# Fitting a helical minibinder to the SCO2-like protein RC0042

A protein surface that mixes aromatic rings with charged and hydrogen-bonding groups poses an awkward problem. A binder has to cover the rings without stranding their polar neighbours away from water. Our target, the SCO2-like protein RC0042 from Rickettsia conorii, presents such a surface, spread mostly over strands and loops.

Target sequence: MRNNKNQMYIIKIFIALAMITGIIFLCLLYSSLTPSKLKIGVKTSNMDDSPKIKFTLIDQEGKKFDSTHLQGHLSLIYFGTTYSLYDNQTLKRVEDIIKILKKENILVQVVFITLDSEHDTSEVLKKYLEKIDDNFIGLTGRVEDIEQLADQFKVFFYTSKIFDVKTNKYELQHSNFVYLISSQGKFLKHYYLGLPKNG

Starting binder: SEEERQEEIFEKVSEIFDNPEKQLKNKDDPDDVELFSAYVADLIMQLDEGRRRRAIAQLRAKRDLIGPASVAEIERRVREAEAAE

Here is the predicted structure of the unmutated complex.
Amino acid sequence: MRNNKNQMYIIKIFIALAMITGIIFLCLLYSSLTPSKLKIGVKTSNMDDSPKIKFTLIDQEGKKFDSTHLQGHLSLIYFGTTYSLYDNQTLKRVEDIIKILKKENILVQVVFITLDSEHDTSEVLKKYLEKIDDNFIGLTGRVEDIEQLADQFKVFFYTSKIFDVKTNKYELQHSNFVYLISSQGKFLKHYYLGLPKNG
Amino acid sequence: SEEERQEEIFEKVSEIFDNPEKQLKNKDDPDDVELFSAYVADLIMQLDEGRRRRAIAQLRAKRDLIGPASVAEIERRVREAEAAE
Repeated sequence: MRNNKNQMYIIKIFIALAMITGIIFLCLLYSSLTPSKLKIGVKTSNMDDSPKIKFTLIDQEGKKFDSTHLQGHLSLIYFGTTYSLYDNQTLKRVEDIIKILKKENILVQVVFITLDSEHDTSEVLKKYLEKIDDNFIGLTGRVEDIEQLADQFKVFFYTSKIFDVKTNKYELQHSNFVYLISSQGKFLKHYYLGLPKNG
Repeated sequence: SEEERQEEIFEKVSEIFDNPEKQLKNKDDPDDVELFSAYVADLIMQLDEGRRRRAIAQLRAKRDLIGPASVAEIERRVREAEAAE
């Protein structure tokens, strides 16, 4: 029983890592062949006119961070909470991915956006991210600004009415995707990094 | 309790199927289908077998409203997750 579930989970992790690494590598090769700035624009079906992401939030240092701060960076964006075991595991997997990419001279900015800004203040985010990777950016802000940004990414979430004794909070259910954003602030791709049901 | 959690998730899934346009903006867009279907399948997989079967029955009953692509994708994701259990 354990072996089959572990093998399926491990296979899914490797597939996700390979897909993300391969797509980023191909995008960089494409950019090397193009005279314009570095762009990540490999798409399966759509034109290059993806809408730009717009937001203004507050980072873990208490400083304004808006969509213009994505310019010049290849960004991986993840939505979650600091008290979710699954989100913590997901961010640790993301760290493994960016370390691999860094060895290949691919620099990726990781942006963690809280879905629960009332709990996850700048100070909470700072302490949380220091335990994972202190180069990660954590964003919080007004509830309505978080909701508007989640809507732009089509991130679905709701707060359970059932108290979770592990986190001492009501659990927040949410979409389990990471999002790749171009150096021009445009949505490129999303990747499913689903978590095991029994966590 | 776990029973209360199961019932809450089942009610949420039922609510989504009754008003899918709140999450599924374009039922013909493959990206929208994937984002919606993964979320819904993850919720369904948290259900016990009885509630899971009832949720799938509701999904099939709402095929015209939800769209055939999302129904098929949710069923596929649930089947694959069940095979991994």

The binder has 85 residues, so any higher residue number belongs to the target. Each trial makes replacements in the template, meaning the best binder so far. All structures and binding effects here are computed estimates that experiments would have to confirm.

## Trial 1: E4L + E8L + L35W + Y39F

On binder helix 1, Glu4 grazes the target's Ile162 and Glu8 hydrogen-bonds to Ser160 and the Lys161 backbone. On helix 2, Leu35 nestles among Lys154, Phe177, Tyr179 and His190, while Tyr39 lies against Phe156 and His174. With these replacements, is binding tightened or loosened?

Prediction: Greatly loosened, by the look of it. No reliable bound arrangement emerges. Leucine cannot make Glu8's side-chain hydrogen bonds, and tryptophan may crowd position 35, but neither effect is isolated.

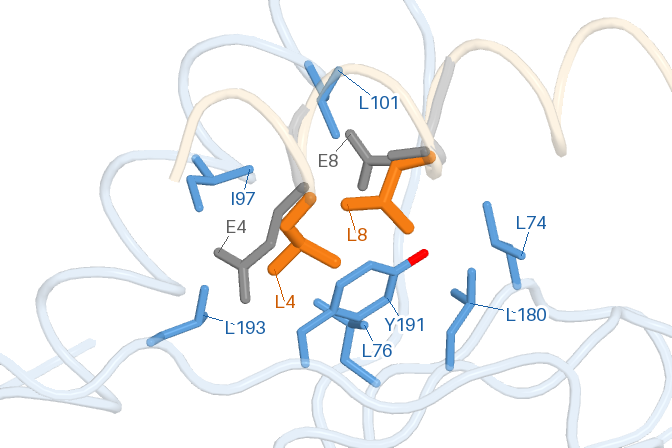
E8L and E4L near target Leu74, Leu180 and Tyr191, with the old binder laid onto the new pose (old side chains gray, new ones orange, target residues blue). In every panel, a dashed line is a polar contact in that particular model; some don't hold up in repeat predictions, and the text doesn't count them.

## Trial 2: I9L + Q23S + K25E + D42F

Ile9 on helix 1 brushes target Tyr158. In the following loop, Gln23 meets Phe156 and Lys25 has no lasting partner. Asp42 on helix 2 hydrogen-bonds to Asn176 and Tyr192. Which direction does binding move?

Prediction: Sharply downward. The binder's placement becomes uncertain. D42F is a plausible cause, since a phenyl ring cannot replace the carboxylate's hydrogen bonds.

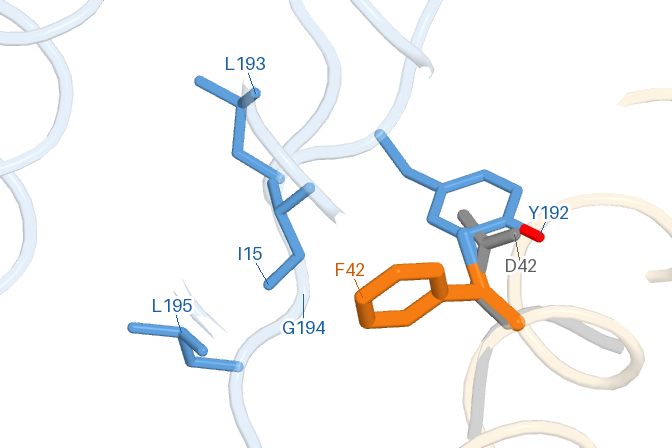
D42F near target Tyr192 and Leu195, with the old binder overlaid on the new pose.

## Trial 3: S1V

Ser1, at the binder's tip, only skims target Ile162. Is binding preserved in the S1V variant?

Prediction: No, it's reduced. Valine skims the same residue. Binder Asp31 gains hydrogen bonds to target Ser45 and Asn46, but Asp32 loses its packing against Lys154, as does Asp42 against Tyr192. How a terminal replacement would cause this is unclear.

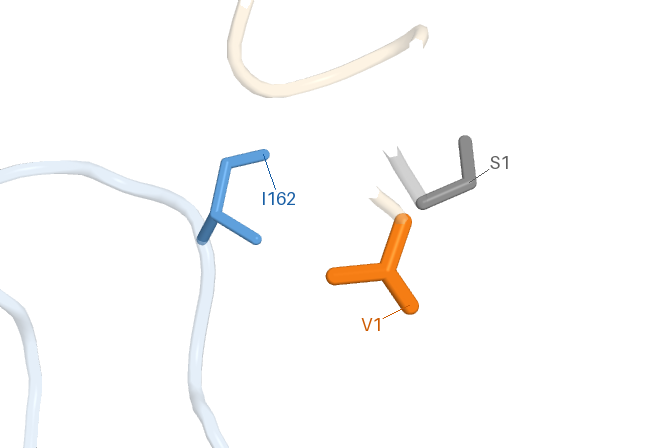
S1V beside target Ile162.

## Trial 4: K12V + Y39L + L43Q + Q46D

Lys12 on helix 1 rests against target Tyr158. Along helix 2, Tyr39 covers Phe156 and His174, Leu43 touches Gln173, and Gln46 hydrogen-bonds to Gln173 while contacting Lys197. Does this variant represent an improvement in binding?

Prediction: No, a large regression. There is no dependable model of the complex. Shorter side chains at 12, 39 and 46 may fail to reach their partners.

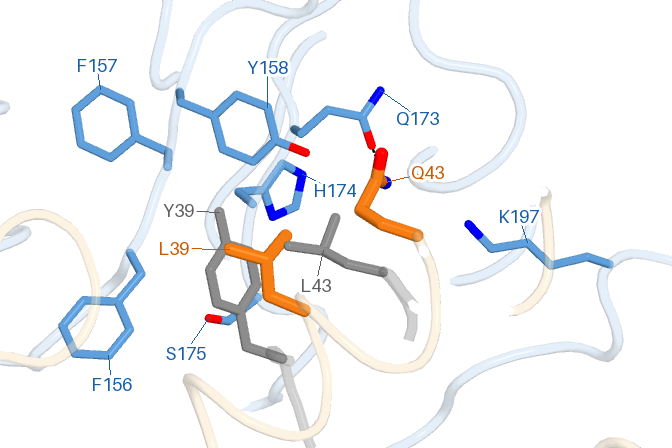
Y39L and L43Q with target Phe156, Tyr158, Gln173 and His174.

## Trial 5: A84E

Ala84, on binder helix 4, makes no sustained target contact. Would the A84E variant bind more weakly than the template, or more strongly?

Prediction: Probably neither; roughly equal. Glutamate also finds no partner, which may explain the tolerance, although binder Leu43 now reaches Tyr158. The replacement is not kept.

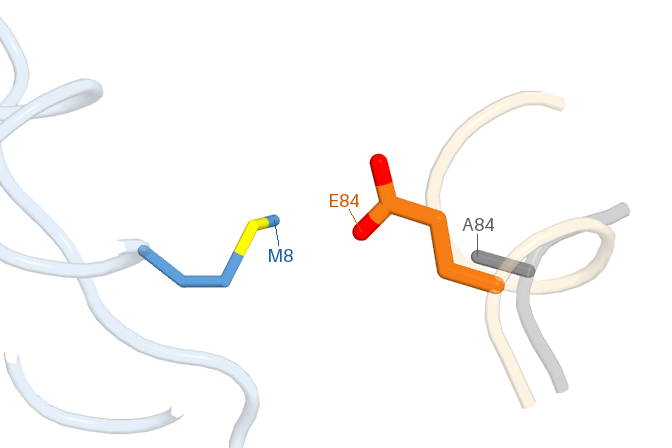
A84E with target Met8.

## Trial 6: Q23P + L43V + M45D + E85A

Loop residue Gln23 touches target Phe156. On helix 2, Leu43 meets Gln173, and Met45 lies against Lys197, hydrogen-bonding to it through the binder's backbone. Terminal Glu85 has no regular partner. After these replacements, how well does this binder bind?

Prediction: Probably far less well than before. It has no well-defined position on the target. Proline may constrain the loop, while valine and aspartate offer less nonpolar surface.

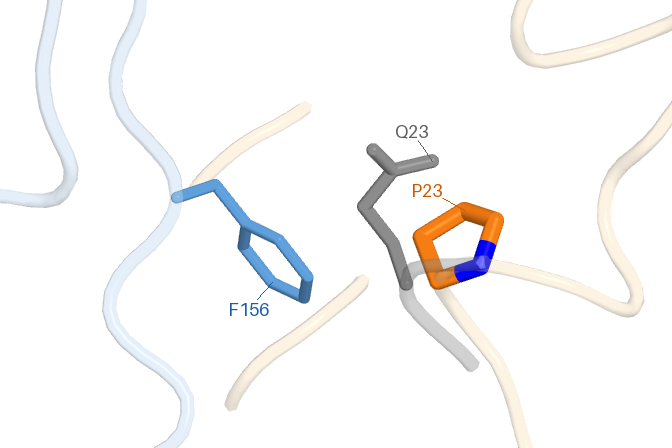
Q23P beside target Phe156.

## Trial 7: L35W + F36W + Y39M + A41Q

All four sit on helix 2. Leu35 occupies the patch around target Phe177, Phe36 grazes Phe156, Tyr39 leans on Phe156 and His174, and Ala41 has no consistent contact. Is binding tightened or loosened?

Prediction: Much loosened, it seems. No convincing docking remains. Adjacent tryptophans may be too bulky, and methionine removes a ring from an aromatic neighbourhood.

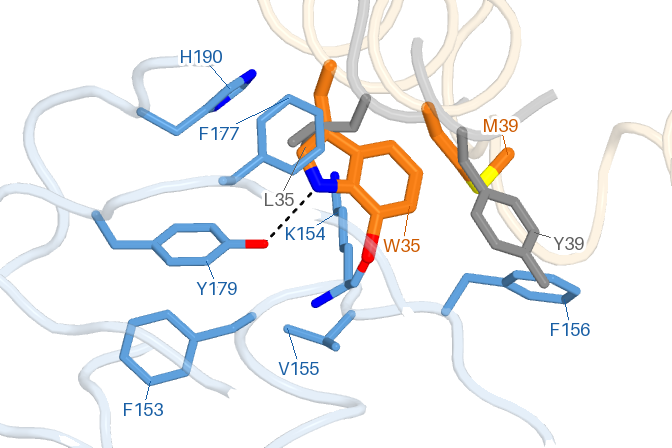
L35W and Y39M with target Lys154, Phe156, Phe177 and His190.

## Trial 8: I44W + Q46W

On helix 2, Ile44 does not regularly touch the target, whereas Gln46 hydrogen-bonds to Gln173 and contacts Lys197. Which direction does binding move with two tryptophans?

Prediction: Steeply downward. The binder cannot be placed with confidence. Tryptophan may fit poorly where Gln46's amide sat, or disturb the binder's own packing at 44.

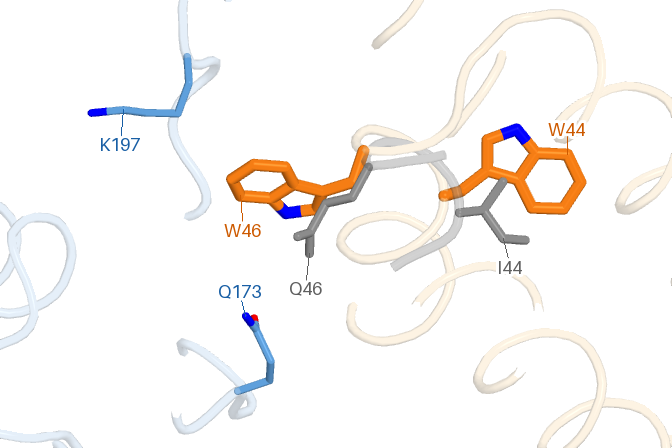
Q46W and I44W with target Gln173 and Lys197.

## Trial 9: F36L + M45W

Also on helix 2, Phe36 lightly touches target Phe156, and Met45 engages Lys197 through packing and a backbone hydrogen bond. Is binding preserved in this variant?

Prediction: No, it's reduced. Leu36 settles against Phe156, Trp45 hydrogen-bonds to the Lys197 backbone, and new salt bridges appear elsewhere. However, binder Asp42 loses its bond to Asn176 and its packing against Tyr192, which may outweigh those gains.

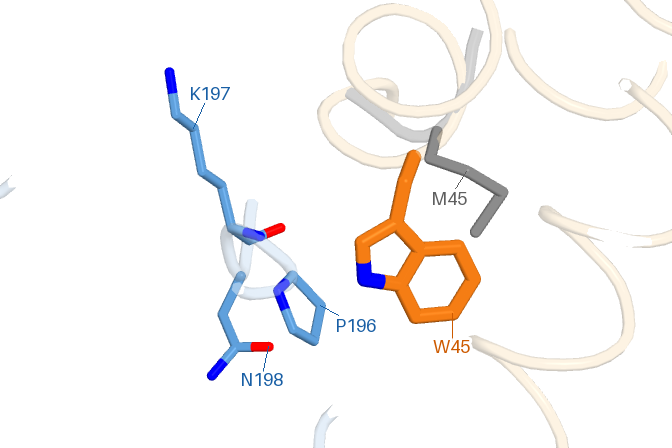
M45W with target Pro196, Lys197 and Asn198.

## Trial 10: K12H

Lys12, on helix 1, lays its flexible side chain against target Tyr158. Does the K12H variant represent an improvement in binding?

Prediction: Yes, an improvement. Histidine meets the same tyrosine, so the contacts alone don't explain the gain. Perhaps its compact polar ring sits comfortably against the phenol. K12H enters the template.

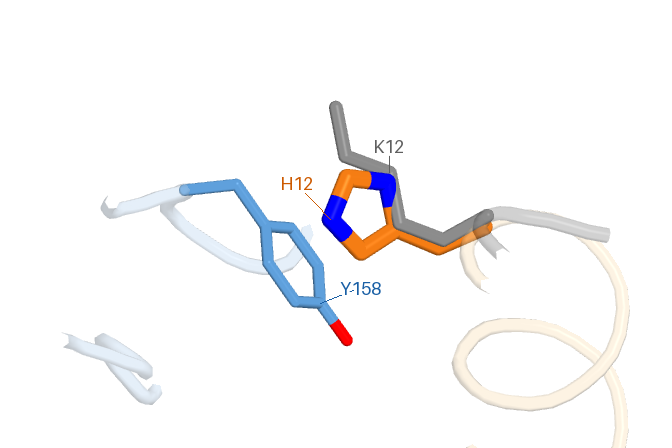
K12H beside target Tyr158.

## Trial 11: Q23F + E34I + Y39Q + E85D

Gln23 in the loop and Tyr39 on helix 2 share target Phe156, with Tyr39 also touching His174. Glu34 on helix 2 contacts Phe177 and hydrogen-bonds to His190, and terminal Glu85 brushes Gly199. Would this variant bind more weakly than the template, or more strongly?

Prediction: Far more weakly, most likely. The bound geometry is unresolved. Losing Glu34's hydrogen bond and Tyr39's ring could both contribute.

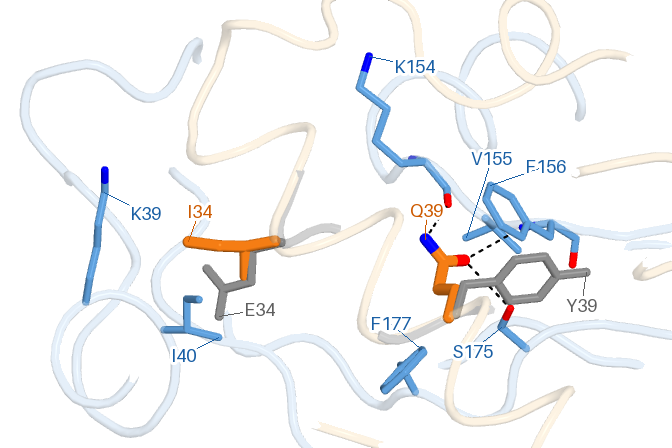
Y39Q and E34I near target Lys154, Phe156 and Phe177, with the old binder superimposed on the new pose.

## Trial 12: E8V + H12F + E34M + E85T

On helix 1, Glu8 hydrogen-bonds to target Ser160 and Lys161, and His12 rests on Tyr158. Glu34 bonds to His190 from helix 2, while Glu85 skims Gly199. How well does the binder bind after these replacements?

Prediction: Probably much less well than before. No trustworthy complex results. Exchanging two hydrogen-bonding glutamates for nonpolar residues may leave the target's polar groups unsatisfied.

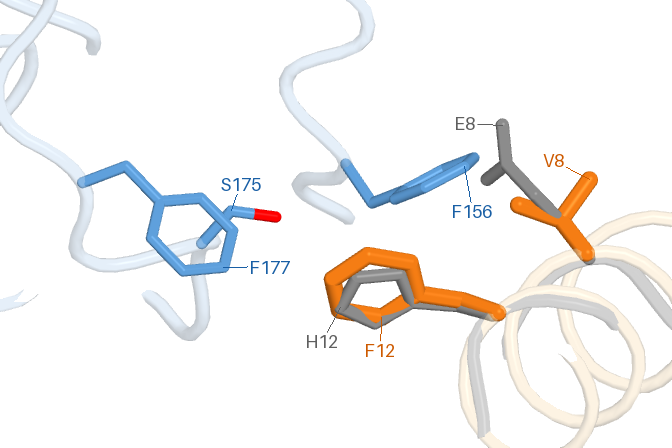
E8V and H12F near target Phe156, Ser175 and Phe177, with the old binder laid onto the new pose.

## Trial 13: F10L + H12L + K22N + Q46K

Phe10 on helix 1 and Lys22 in the loop lack stable target contacts. His12 touches Tyr158, and Gln46 hydrogen-bonds to Gln173. Is binding tightened or loosened?

Prediction: Probably loosened, though with some doubt. Leu10 and Asn22 stay unengaged, Leu12 retains Tyr158, and Lys46 touches Gln173 without the hydrogen bond. That loss, or the loss of polarity at 12, may offset a new salt bridge from binder Arg5 to Asp164.

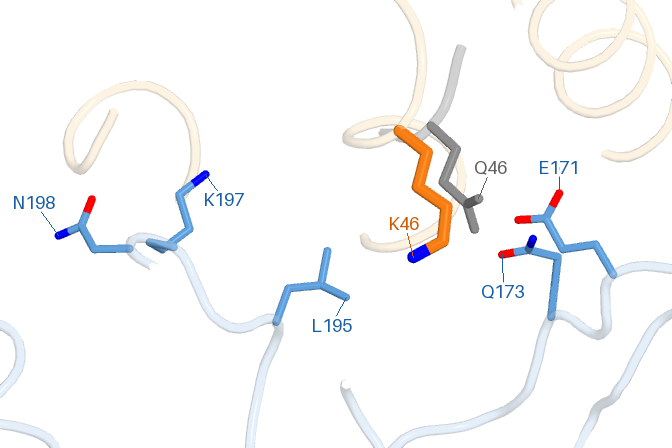
Q46K with target Glu171, Gln173 and Lys197.

## Trial 14: H12K + L35Y + Y39F + A57D

His12 contacts target Tyr158. On helix 2, Leu35 sits among Lys154, Phe177, Tyr179 and His190, and Tyr39 meets Phe156 and His174. Ala57 on helix 3 has no steady partner. Which direction does binding move?

Prediction: Upward. Tyr35 keeps leucine's neighbours and adds a hydrogen bond to His190, while Phe39 extends its contacts to Tyr158. Lys12 still touches Tyr158, and Asp57 remains unengaged. Elsewhere, binder Glu8, Glu34 and Leu43 gain packing against Lys161, His190 and Tyr158, respectively.

Tyrosine plausibly suits position 35 by offering both a ring and a hydroxyl to a partly polar, aromatic patch. Still, no replacement can take sole credit, and Y39F also appeared in trial 1. All four enter the template, undoing K12H.

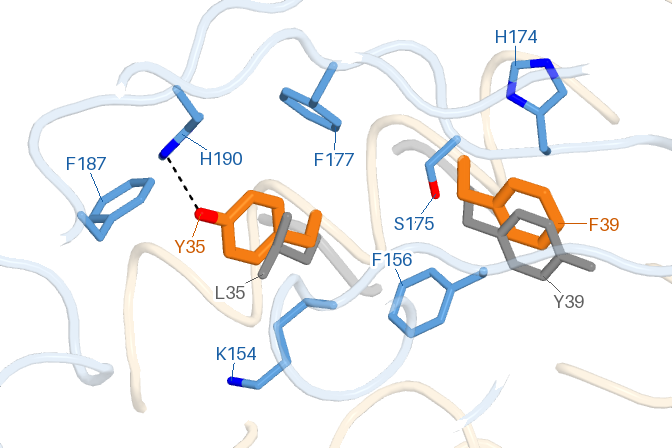
L35Y and Y39F with target Lys154, Phe156, His174, Phe177 and His190.

## Trial 15: K12L + E85A

The restored Lys12 lies against target Tyr158, while terminal Glu85 has no persistent contact. Is binding preserved in this variant?

Prediction: No, it's greatly reduced. Leu12 still touches Tyr158, and Ala85 grazes target Lys37. Binder Glu8 gains a hydrogen bond to Tyr158 but stops packing against Lys161, Phe39 loses Tyr158, and Glu34 loses its packing against His190. Branched, nonpolar leucine may rearrange the contacts around Tyr158, though E85A could contribute.

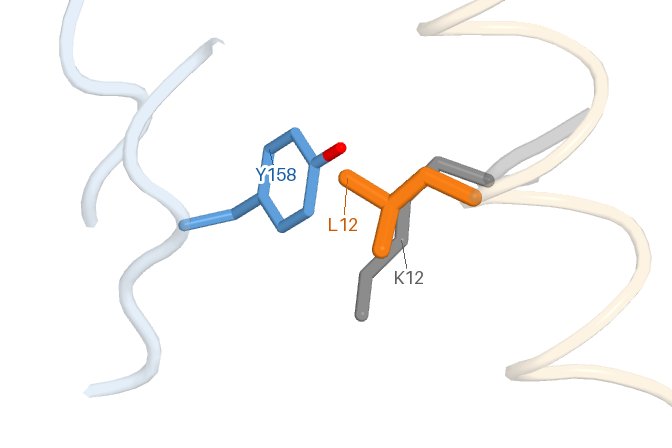
K12L beside target Tyr158.

## Trial 16: Q23Y + A84E

Gln23 reaches from the loop to target Phe156, and Ala84 on helix 4 has no lasting partner. Does this variant represent an improvement in binding?

Prediction: Yes, a slight one. Tyr23 rests against Phe156, Glu84 stays unengaged, and binder Asp42 gains contact with Pro196. Since A84E alone was neutral in an earlier template, ring-to-ring packing at 23 is the likelier explanation. Both replacements are kept.

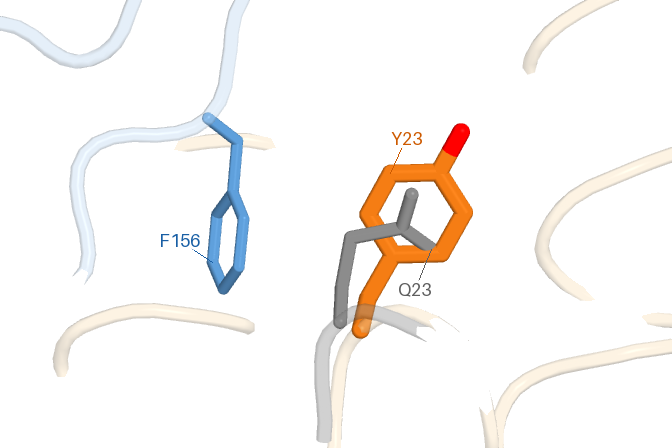
Q23Y beside target Phe156.

## The resulting design: Q23Y + L35Y + Y39F + A57D + A84E

The trial 16 variant is the overall best. It is predicted to bind far better than the starting design, with a confidently modelled interface.

Final binder: SEEERQEEIFEKVSEIFDNPEKYLKNKDDPDDVEYFSAFVADLIMQLDEGRRRRAIDQLRAKRDLIGPASVAEIERRVREAEAEE

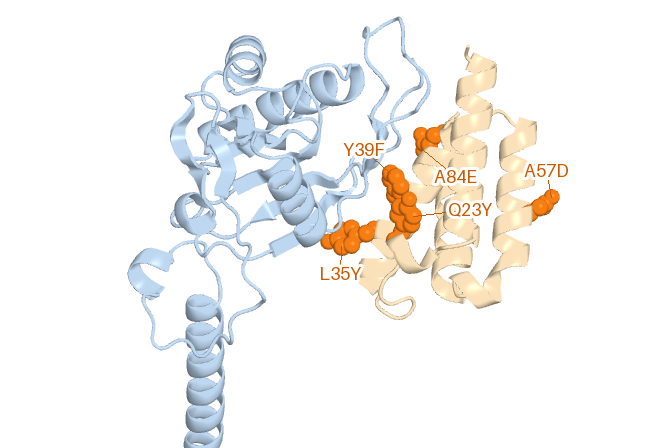
The whole final complex, with the target pale blue, the binder pale orange, and side chains that differ from the start as orange spheres.

## What this target wants from a binder

The predictions favor an interface built on helix 2, with aromatic residues facing the target's rings. Tyr35 covers the Phe177 patch and bonds to His190, Phe39 spans Phe156, Tyr158 and His174, and Tyr23 joins in from the loop. Small Ala38 fits against Phe177 and Tyr192, Leu43 meets Tyr158 and Gln173, and Met45 and Ala81 offer nonpolar surface to Leu195.

They also favor keeping the surrounding polar partners: Glu8 for Ser160 and the Lys161 backbone, Glu34 for His190, Asp42 for Asn176 and Tyr192, and Gln46 for Gln173. Arg5 and Asp32 supply salt bridges to Glu171 and Lys154. At position 12, lysine or histidine is preferred beside Tyr158.

The predictions disfavor variants with nonpolar residues at 8, 12, 34 or 42, tryptophans along helix 2, no ring at 39, or no glutamine at 46. Those replacements all came in groups, so each warning is tentative. Overall, the favored binder adds aromatic contact while keeping its hydrogen bonds.